# Fitting a minibinder to a bacterial winged helix domain

How do you grip a surface that is both charged and greasy? This site, on the bacterial conserved virulence factor B-like winged helix domain-containing protein, mixes lysines and aspartates with a tyrosine and isoleucines. Nonpolar groups benefit from being covered, while charges need a partner to replace any water they lose.

The target sequence is: MKNSYKHLKETVEPGVFTQWQEVDVEIYAFTDLGMKVAINNEYTGLVYGNQVYGDYHEGQKLKAYIKFVREDGKIDVSLQPKQIRHVASITDKIMEHLKAAGGKSGFNDKSSAEAIKKEFQVSKKVFKQAIGRLYKQHKIKITDNGIELVK

The starting binder, 92 residues long, is: SLEEELFALIHELRLVVFDFLDEQLEDNEEVDRFIQEAYDEIRRIMKRARRVEREGAEAGGEPDPEALREILREARRAMRQIRRRIRELRAQ

Predicted starting complex, target first:
């Protein structure tokens, strides 16, 4: 850990953060468990590696969210907002993708998690949830070859 | 018609699965596996329905009613199984 991160507190007292609170983070280390982040330049937090859906680098600053504070005061961080808001933003991305592709796309529930991660930077589950919402709203139809805009 | 009833049931199957998926706020491997299996089954049913529809149209007539009845029975079984499984998963 570089000297510029020695001031970070490893634990936080109850009540300082609320769950899903938006915070500023800086990625400062990569470990076997995931990415260590400096929360508001005050606290150490951890983003578990299996929750990372993109390429990140040391020194990168971004918005993130308090996933929860453990009983020992350690902080788990999410790079995505609460799932409800996350799914809503992904529906917008899917609609933009379809519009850019001329109203049809080969993406569907059979698309690999890797392809979905590359294009939309989300889990396959979140992608499926977004597709379901668009379908229920009559904004898309599901075909043998993928998804299509409903005009 | 039998054709209209079948596609309506397939639509309902999708809605049931999407509604359940929309309730899932946390990761759960058992739920994820069920959702994928349900999607795969619905896709298979839809493909068979579309094939019967195309074969009827290519022959200049209506889809084979016995083929549609068979698929409709399959879709009804799938609906019962999917609803049962959802109740079980909700109880956990």
């Amino acid at each position: 850990m570089k000297n510029s991160y020695k001031h970070l507190k490893e634990t936080v007292e109850p009540g300082v953060f609320t769950q899903w609170q938006e915070v500023d983070v800086e990625i400062y280390a990569f470990t076997d468990l995931g990415m260590k982040v400096a929360i508001n330049n005050e606290y150490t937090g951890l983003v578990y590696g299996n929750q990372v859906y993109g390429d990140y680098h040391e020194g990168q600053k971004l918005k993130a969210y308090i996933k929860f504070v453990r009983e020992d005061g350690k902080i788990d961080v999410s790079l995505q907002p609460k799932q409800i808001r996350h799914v809503a933003s992904i529906t917008d991305k899917i609609m933009e993708h379809l519009k850019a592709a001329g109203g049809k796309s080969g993406f569907n529930d059979k698309s690999s998690a890797e392809a979905i991660k590359k294009e939309f930077q989300v889990s396959k589950k979140v992608f499926k949830q977004a597709i379901g919402r668009l379908y229920k709203q009559h904004k898309i139809k599901i075909t043998d070859n993928g998804i299509e805009l409903v005009k | 018609s039998l054709e209209e009833e079948l596609f309506a049931l397939i639509h309902e199957l999708r809605l049931v699965v999407f509604d359940f998926l929309d309730e899932q706020l946390e990761d759960n491997e058992e739920v994820d596996r069920f959702i994928q299996e349900a999607y795969d089954e619905i896709r298979r049913i839809m493909k068979r329905a579309r094939r019967v529809e195309r074969e009827g149209a290519e022959a200049g007539g209506e889809p084979d009613p016995e083929a549609l009845r068979e698929i409709l029975r399959e879709a009804r079984r799938a609906m019962r199984q999917i609803r049962r499984r959802i109740r079980e998963l909700r109880a956990q």

The binder meets the target with its first two helices and the loop between them. Every structure and change in binding described here is a computer prediction, with nothing measured. Each mutant is built on, and compared with, the working design, meaning the best one so far.

## L15I

What happens when the binder's L15, in helix 1, becomes isoleucine? Predicted binding stays about the same. Both side chains rest against the target's Y135 and K136, so moving the branch point of this nonpolar residue seems to matter little. L15 stays.

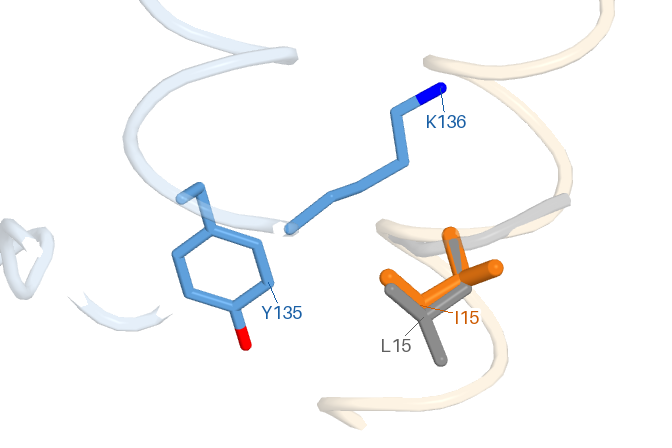
L15I beside target Y135 and K136, with the old side chain in gray, the new one in orange and target residues in blue. Each close-up shows one of several predicted models, with close polar atoms joined by dashes; the text counts only contacts that most of the models share.

## D19T, Q24M and K47N

How does the binder fare with D19T in helix 1, Q24M in the loop and K47N in helix 2? It is predicted to bind more weakly. In the working design, D19 forms a salt bridge with target K136, Q24 makes backbone hydrogen bonds with target Q83 and Q129, and K47 leans on target D144. The mutant cannot be placed reliably on the target, so the cause remains open. None of these swaps is kept.

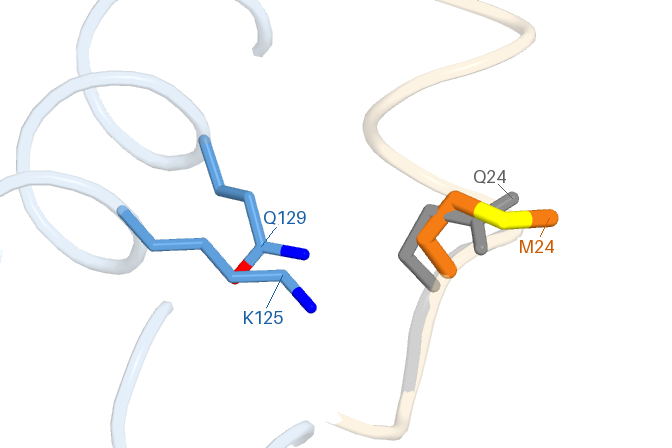
Q24M, with target K125 and Q129.

## F18W

What does a larger ring, F18W, do in helix 1? This mutant is predicted to bind far more weakly and is set aside. F18 lies against target G132, Y135 and I142, where glycine's lack of a side chain lets a ring come close. Tryptophan may be too bulky for that space, though there is no dependable model of the bound mutant to confirm it.

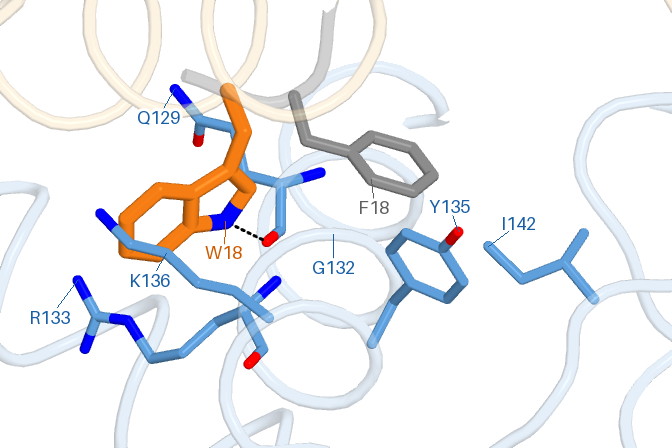
F18W among target residues including G132, Y135 and I142.

## Q36D and R43H

Suppose helix 2 takes Q36D and R43H together: what follows? Tighter binding is predicted, and this mutant becomes the working design.

Q36 hydrogen-bonds to target D109 and K128, whereas D36 forms a salt bridge with K128. R43 pairs with target D109 but also brings its positive charge near target K110. The mostly neutral H43 gives up both interactions while resting against K110 and target D144. Elsewhere, binder D22 gains a salt bridge to target K136, and binder D40 no longer sits close to the like-charged D109. Better charge matching plausibly explains the gain, though neither swap can be credited alone.

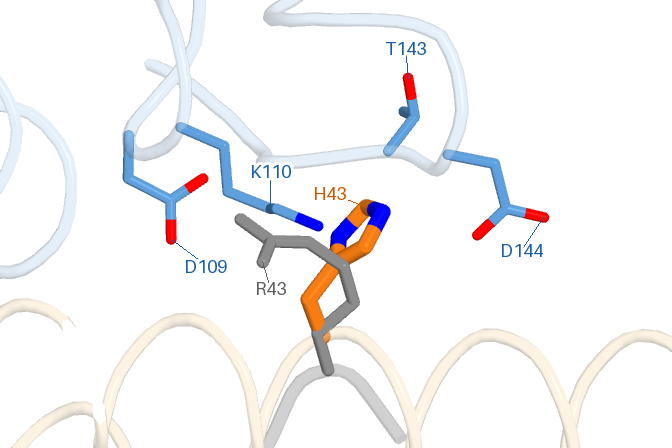
R43H, with target D109, K110, T143 and D144.

## R14M, F18W and D27H

What comes of combining R14M and F18W in helix 1 with D27H in the loop? The prediction is weaker binding, so the working design stands. The swaps replace R14, which lies along target Y135 and I142, the F18 ring over target G132, and D27, which pairs with target K125. The new contacts are too uncertain to describe. F18W is a suspect, given its effect alone, but the others may contribute.

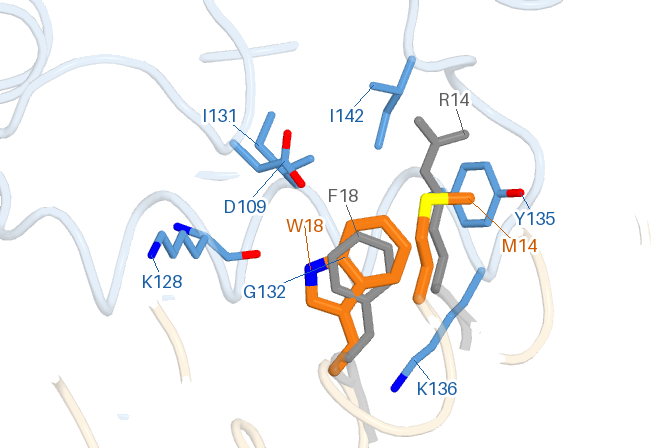
F18W and R14M near target residues including G132, Y135 and I142.

## Y39L

How does trading a ring for a branched chain, Y39L, play out in helix 2? The mutant is predicted to bind more tightly, and L39 is carried forward. Y39 touches target D109 and K128, while leucine reaches only D109. The contacts do not explain the gain, although tyrosine's hydroxyl may be awkward to accommodate here.

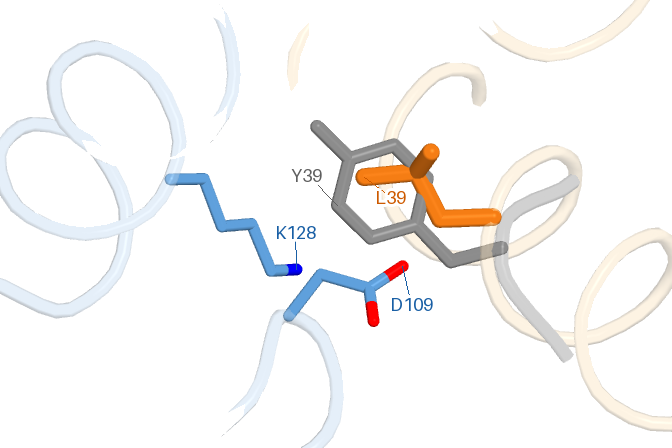
Y39L beside target D109 and K128.

## D19W and H43Y

What if helix 1 takes D19W and helix 2 takes H43Y? Predicted binding hardly moves, and neither swap is adopted. W19 lies against target K136 in place of a salt bridge. Y43 keeps histidine's contacts with target K110 and D144 and adds a hydrogen bond to the D144 backbone. Binder M46 now meets target T143 and D144, while binder L21 loses its backbone hydrogen bond with target Q129. Gains and losses may simply cancel.

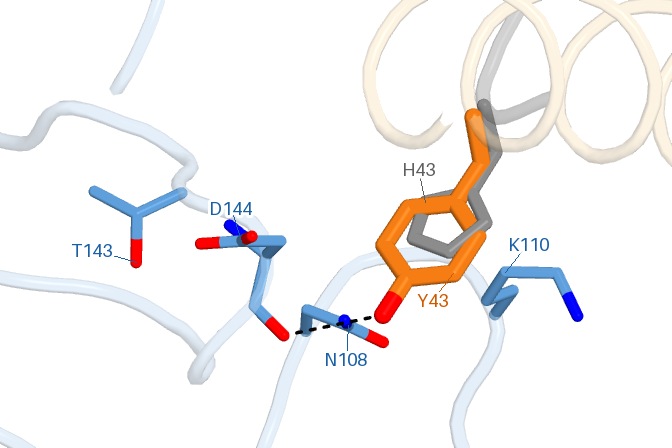
H43Y, with target N108, K110, T143 and D144.

## L21A

What is the effect of L21A, near the end of helix 1? The binder is expected to hold more weakly, so L21 remains. Alanine preserves the backbone hydrogen bond with target Q129 but loses leucine's packing against target K128 and Q129. Those polar residues have nonpolar stems, and covering them appears worthwhile.

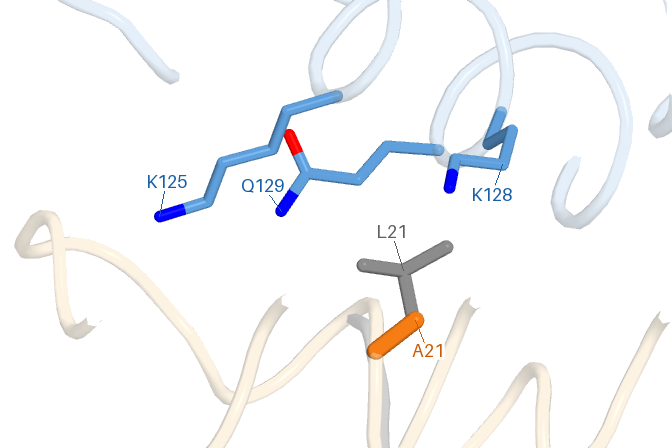
L21A beside target K125, K128 and Q129.

## F7Y, R14F and L39F

Where do F7Y and R14F in helix 1, plus L39F in helix 2, leave the binder? It is predicted to bind more tightly, and all three enter the working design.

Position 7 makes no lasting contact with the target before or after. F14 covers target Y135 and I142 as arginine does, though without arginine's hydrogen bond to the I142 backbone. F39 extends leucine's contact with target D109 to K110 and K128. Binder F18 also reaches target I131, and binder H43 leaves target D144 to touch and hydrogen-bond with D109, while binder D22 loses its salt bridge to target R133. Broader aromatic packing is a likely explanation, but the share of each swap is unknown.

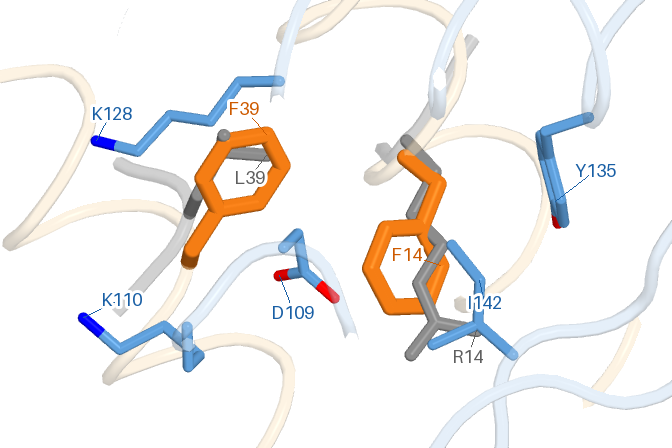
R14F and L39F, with target D109, K110, K128, Y135 and I142.

## D27E, I35Y and K47I

How about D27E in the loop with I35Y and K47I in helix 2? Weaker binding is predicted, and the swaps are dropped. E27 still touches target K125 but lacks aspartate's salt bridge. Position 35 only grazes target K128 either way, and I47 sits more fully against target D144 than lysine does. The lost loop charge pair may be the cost, despite new contacts from binder L15 to target K136 and binder D22 to target R133.

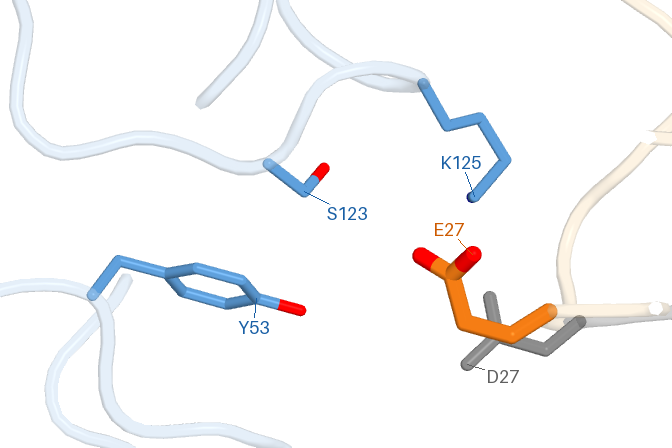
D27E, with target Y53, S123 and K125.

## H43K

Does a positive charge in helix 2, through H43K, help or hurt? This mutant is predicted to bind more weakly, so H43 stays. Lysine forms a salt bridge with target D109, but gives up histidine's hydrogen bond to it and the ring's packing against D109 and target K110. A ring seems to suit this mixed-charge spot better than a flexible cation, which also fits the arginine and tyrosine results.

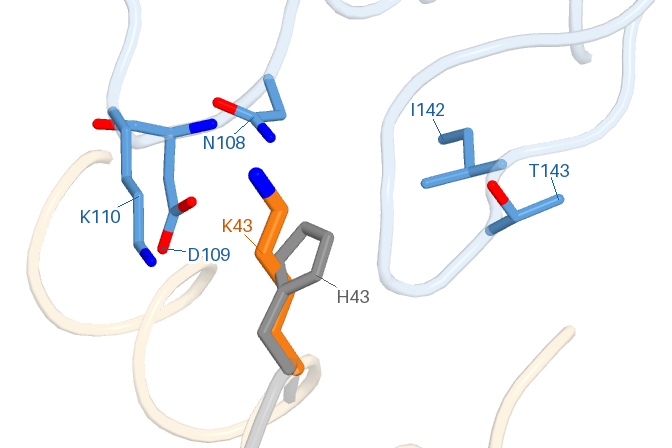
H43K among target residues including D109 and K110.

## E26D and K47R

What do two charge-preserving swaps, E26D in the loop and K47R in helix 2, amount to? Modelled binding is essentially unchanged, and neither is kept. Position 26 retains its backbone hydrogen bond with target K125. R47 makes fuller contact with target D144 than lysine does, but approaches the positive target K110, which may offset any benefit.

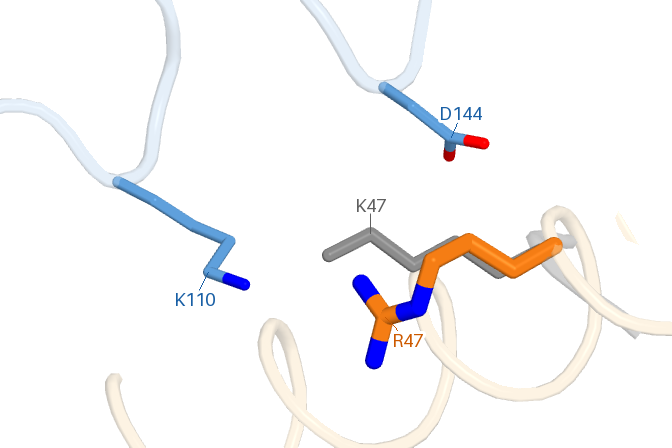
K47R beside target K110 and D144.

## D22E and D40A

How does the binder respond to D22E in helix 1 and D40A in helix 2? It is predicted to bind about as tightly as before, and the working design stands. E22 maintains the salt bridge to target K136, which binder L15 now touches too. A40 loses the salt bridge to target K110, suggesting that this pair is either dispensable or compensated for.

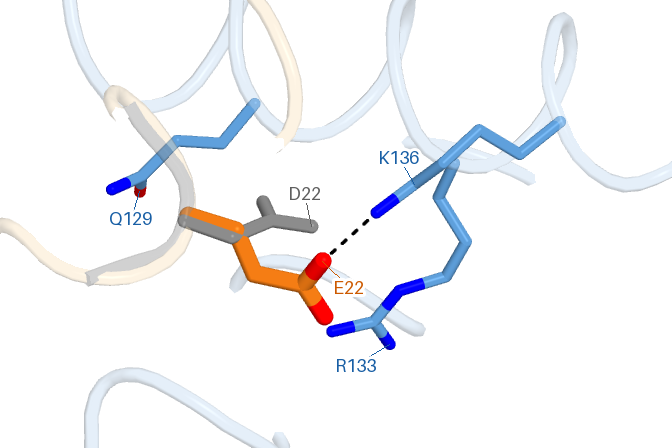
D22E, with target Q129, R133 and K136.

## F18M

What happens when F18M puts a flexible chain in helix 1? Predicted binding weakens, and F18 is retained. Methionine still meets target G132 and Y135 but misses I131 and I142. Binder D22 regains its salt bridge with target R133, apparently too little to replace that nonpolar contact.

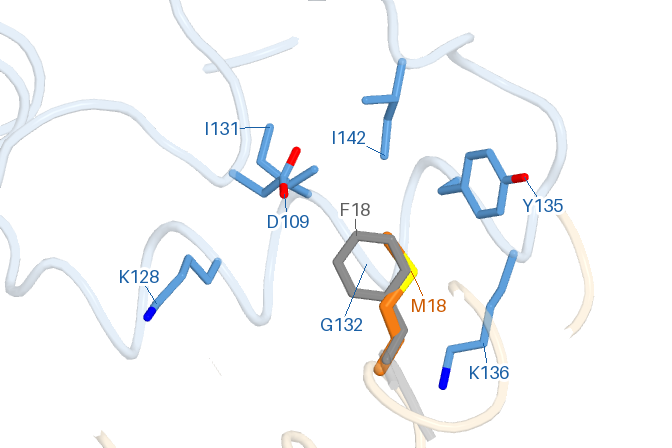
F18M among target residues including I131, G132, Y135 and I142.

## L25E and D40A

What if D40A in helix 2 comes with L25E in the loop? The computed affinity stays level, and both swaps are left behind. L25 just brushes target Q83 and K125, while E25 settles against Q83. A40 again gives up the salt bridge to target K110, strengthening the inference that this pair adds little.

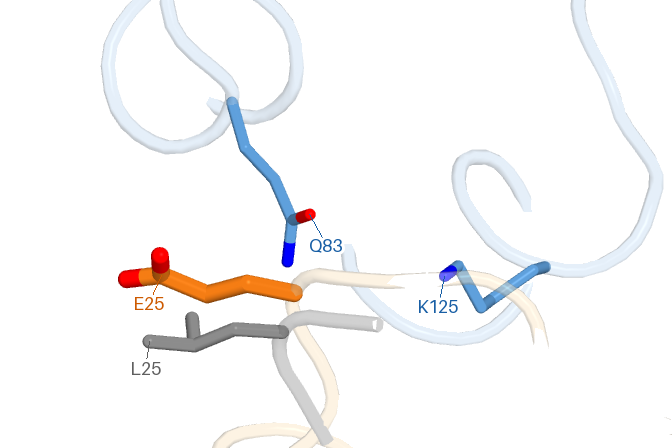
L25E beside target Q83 and K125.

## H11E and F14I

How do H11E and F14I, about a turn apart in helix 1, affect the binder? It is predicted to bind more weakly, so neither is adopted. H11 lies against target Y135 and hydrogen-bonds to it, whereas E11 scarcely reaches it. I14 keeps contact with Y135 but loses target I142. Although binder D22 picks up target R133, thinner coverage of this patch is the probable cause, and either swap could be responsible.

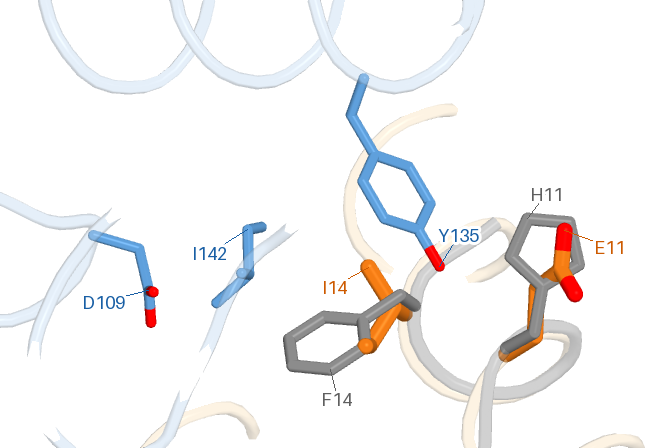
F14I and H11E, with target D109, Y135 and I142.

## F18L

How does a branched side chain, from F18L, perform in helix 1? The mutant is predicted to bind far more weakly, and F18 stays. Leucine holds on to target G132 and Y135 but loses I131 and I142, while binder M46 gains contact with target D144. It probably lacks the ring's reach, though the contacts do not show why it fares worse than methionine.

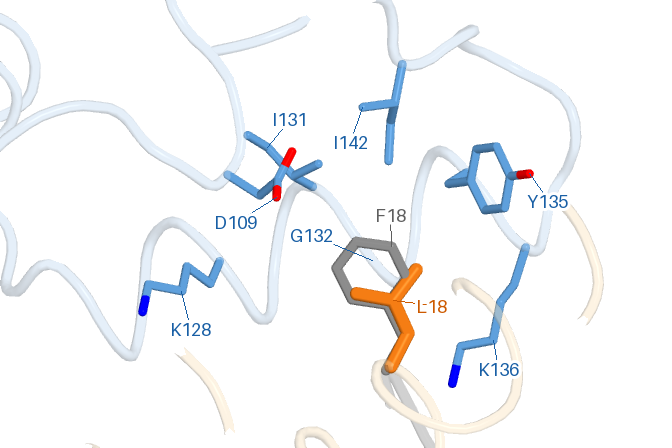
F18L among target residues including I131, G132, Y135 and I142.

## What this target asks of a binder

The best design in the series carries F7Y, R14F, Q36D, Y39F and R43H, and is predicted to bind far more tightly than the start.

Its sequence is: SLEEELYALIHELFLVVFDFLDEQLEDNEEVDRFIDEAFDEIHRIMKRARRVEREGAEAGGEPDPEALREILREARRAMRQIRRRIRELRAQ

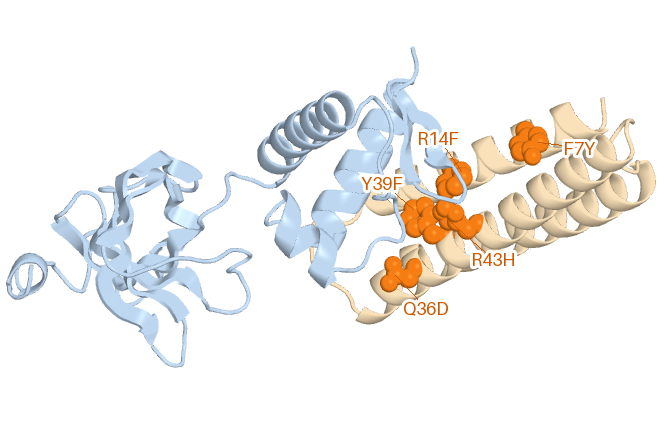
The whole final complex, with the target in pale blue, the binder in pale orange and side chains that differ from the start as orange spheres.

On helix 1, the predictions favor rings over the target's I131, G132, Y135 and I142. Binder F18 is the clearest preference, since tryptophan, methionine and leucine all fall short. H11 and F14 are favored beside it, on evidence from combined swaps, and position 21 needs enough nonpolar bulk to cover the stems of target K128 and Q129.

Around that patch, the favored design sets acids against lysines: binder D19 and D22 with target K136, binder D27 with target K125, and binder D36 with target K124 and K128. Such pairs seem to vary in value, as binder D40 can be replaced with little predicted change.

On helix 2, the predictions favor a nonpolar side chain at position 39 and a ring such as histidine at 43, facing target D109 and K110. They argue against a long positive side chain at 43, trimming 21 to alanine, or reshaping the ring at 18.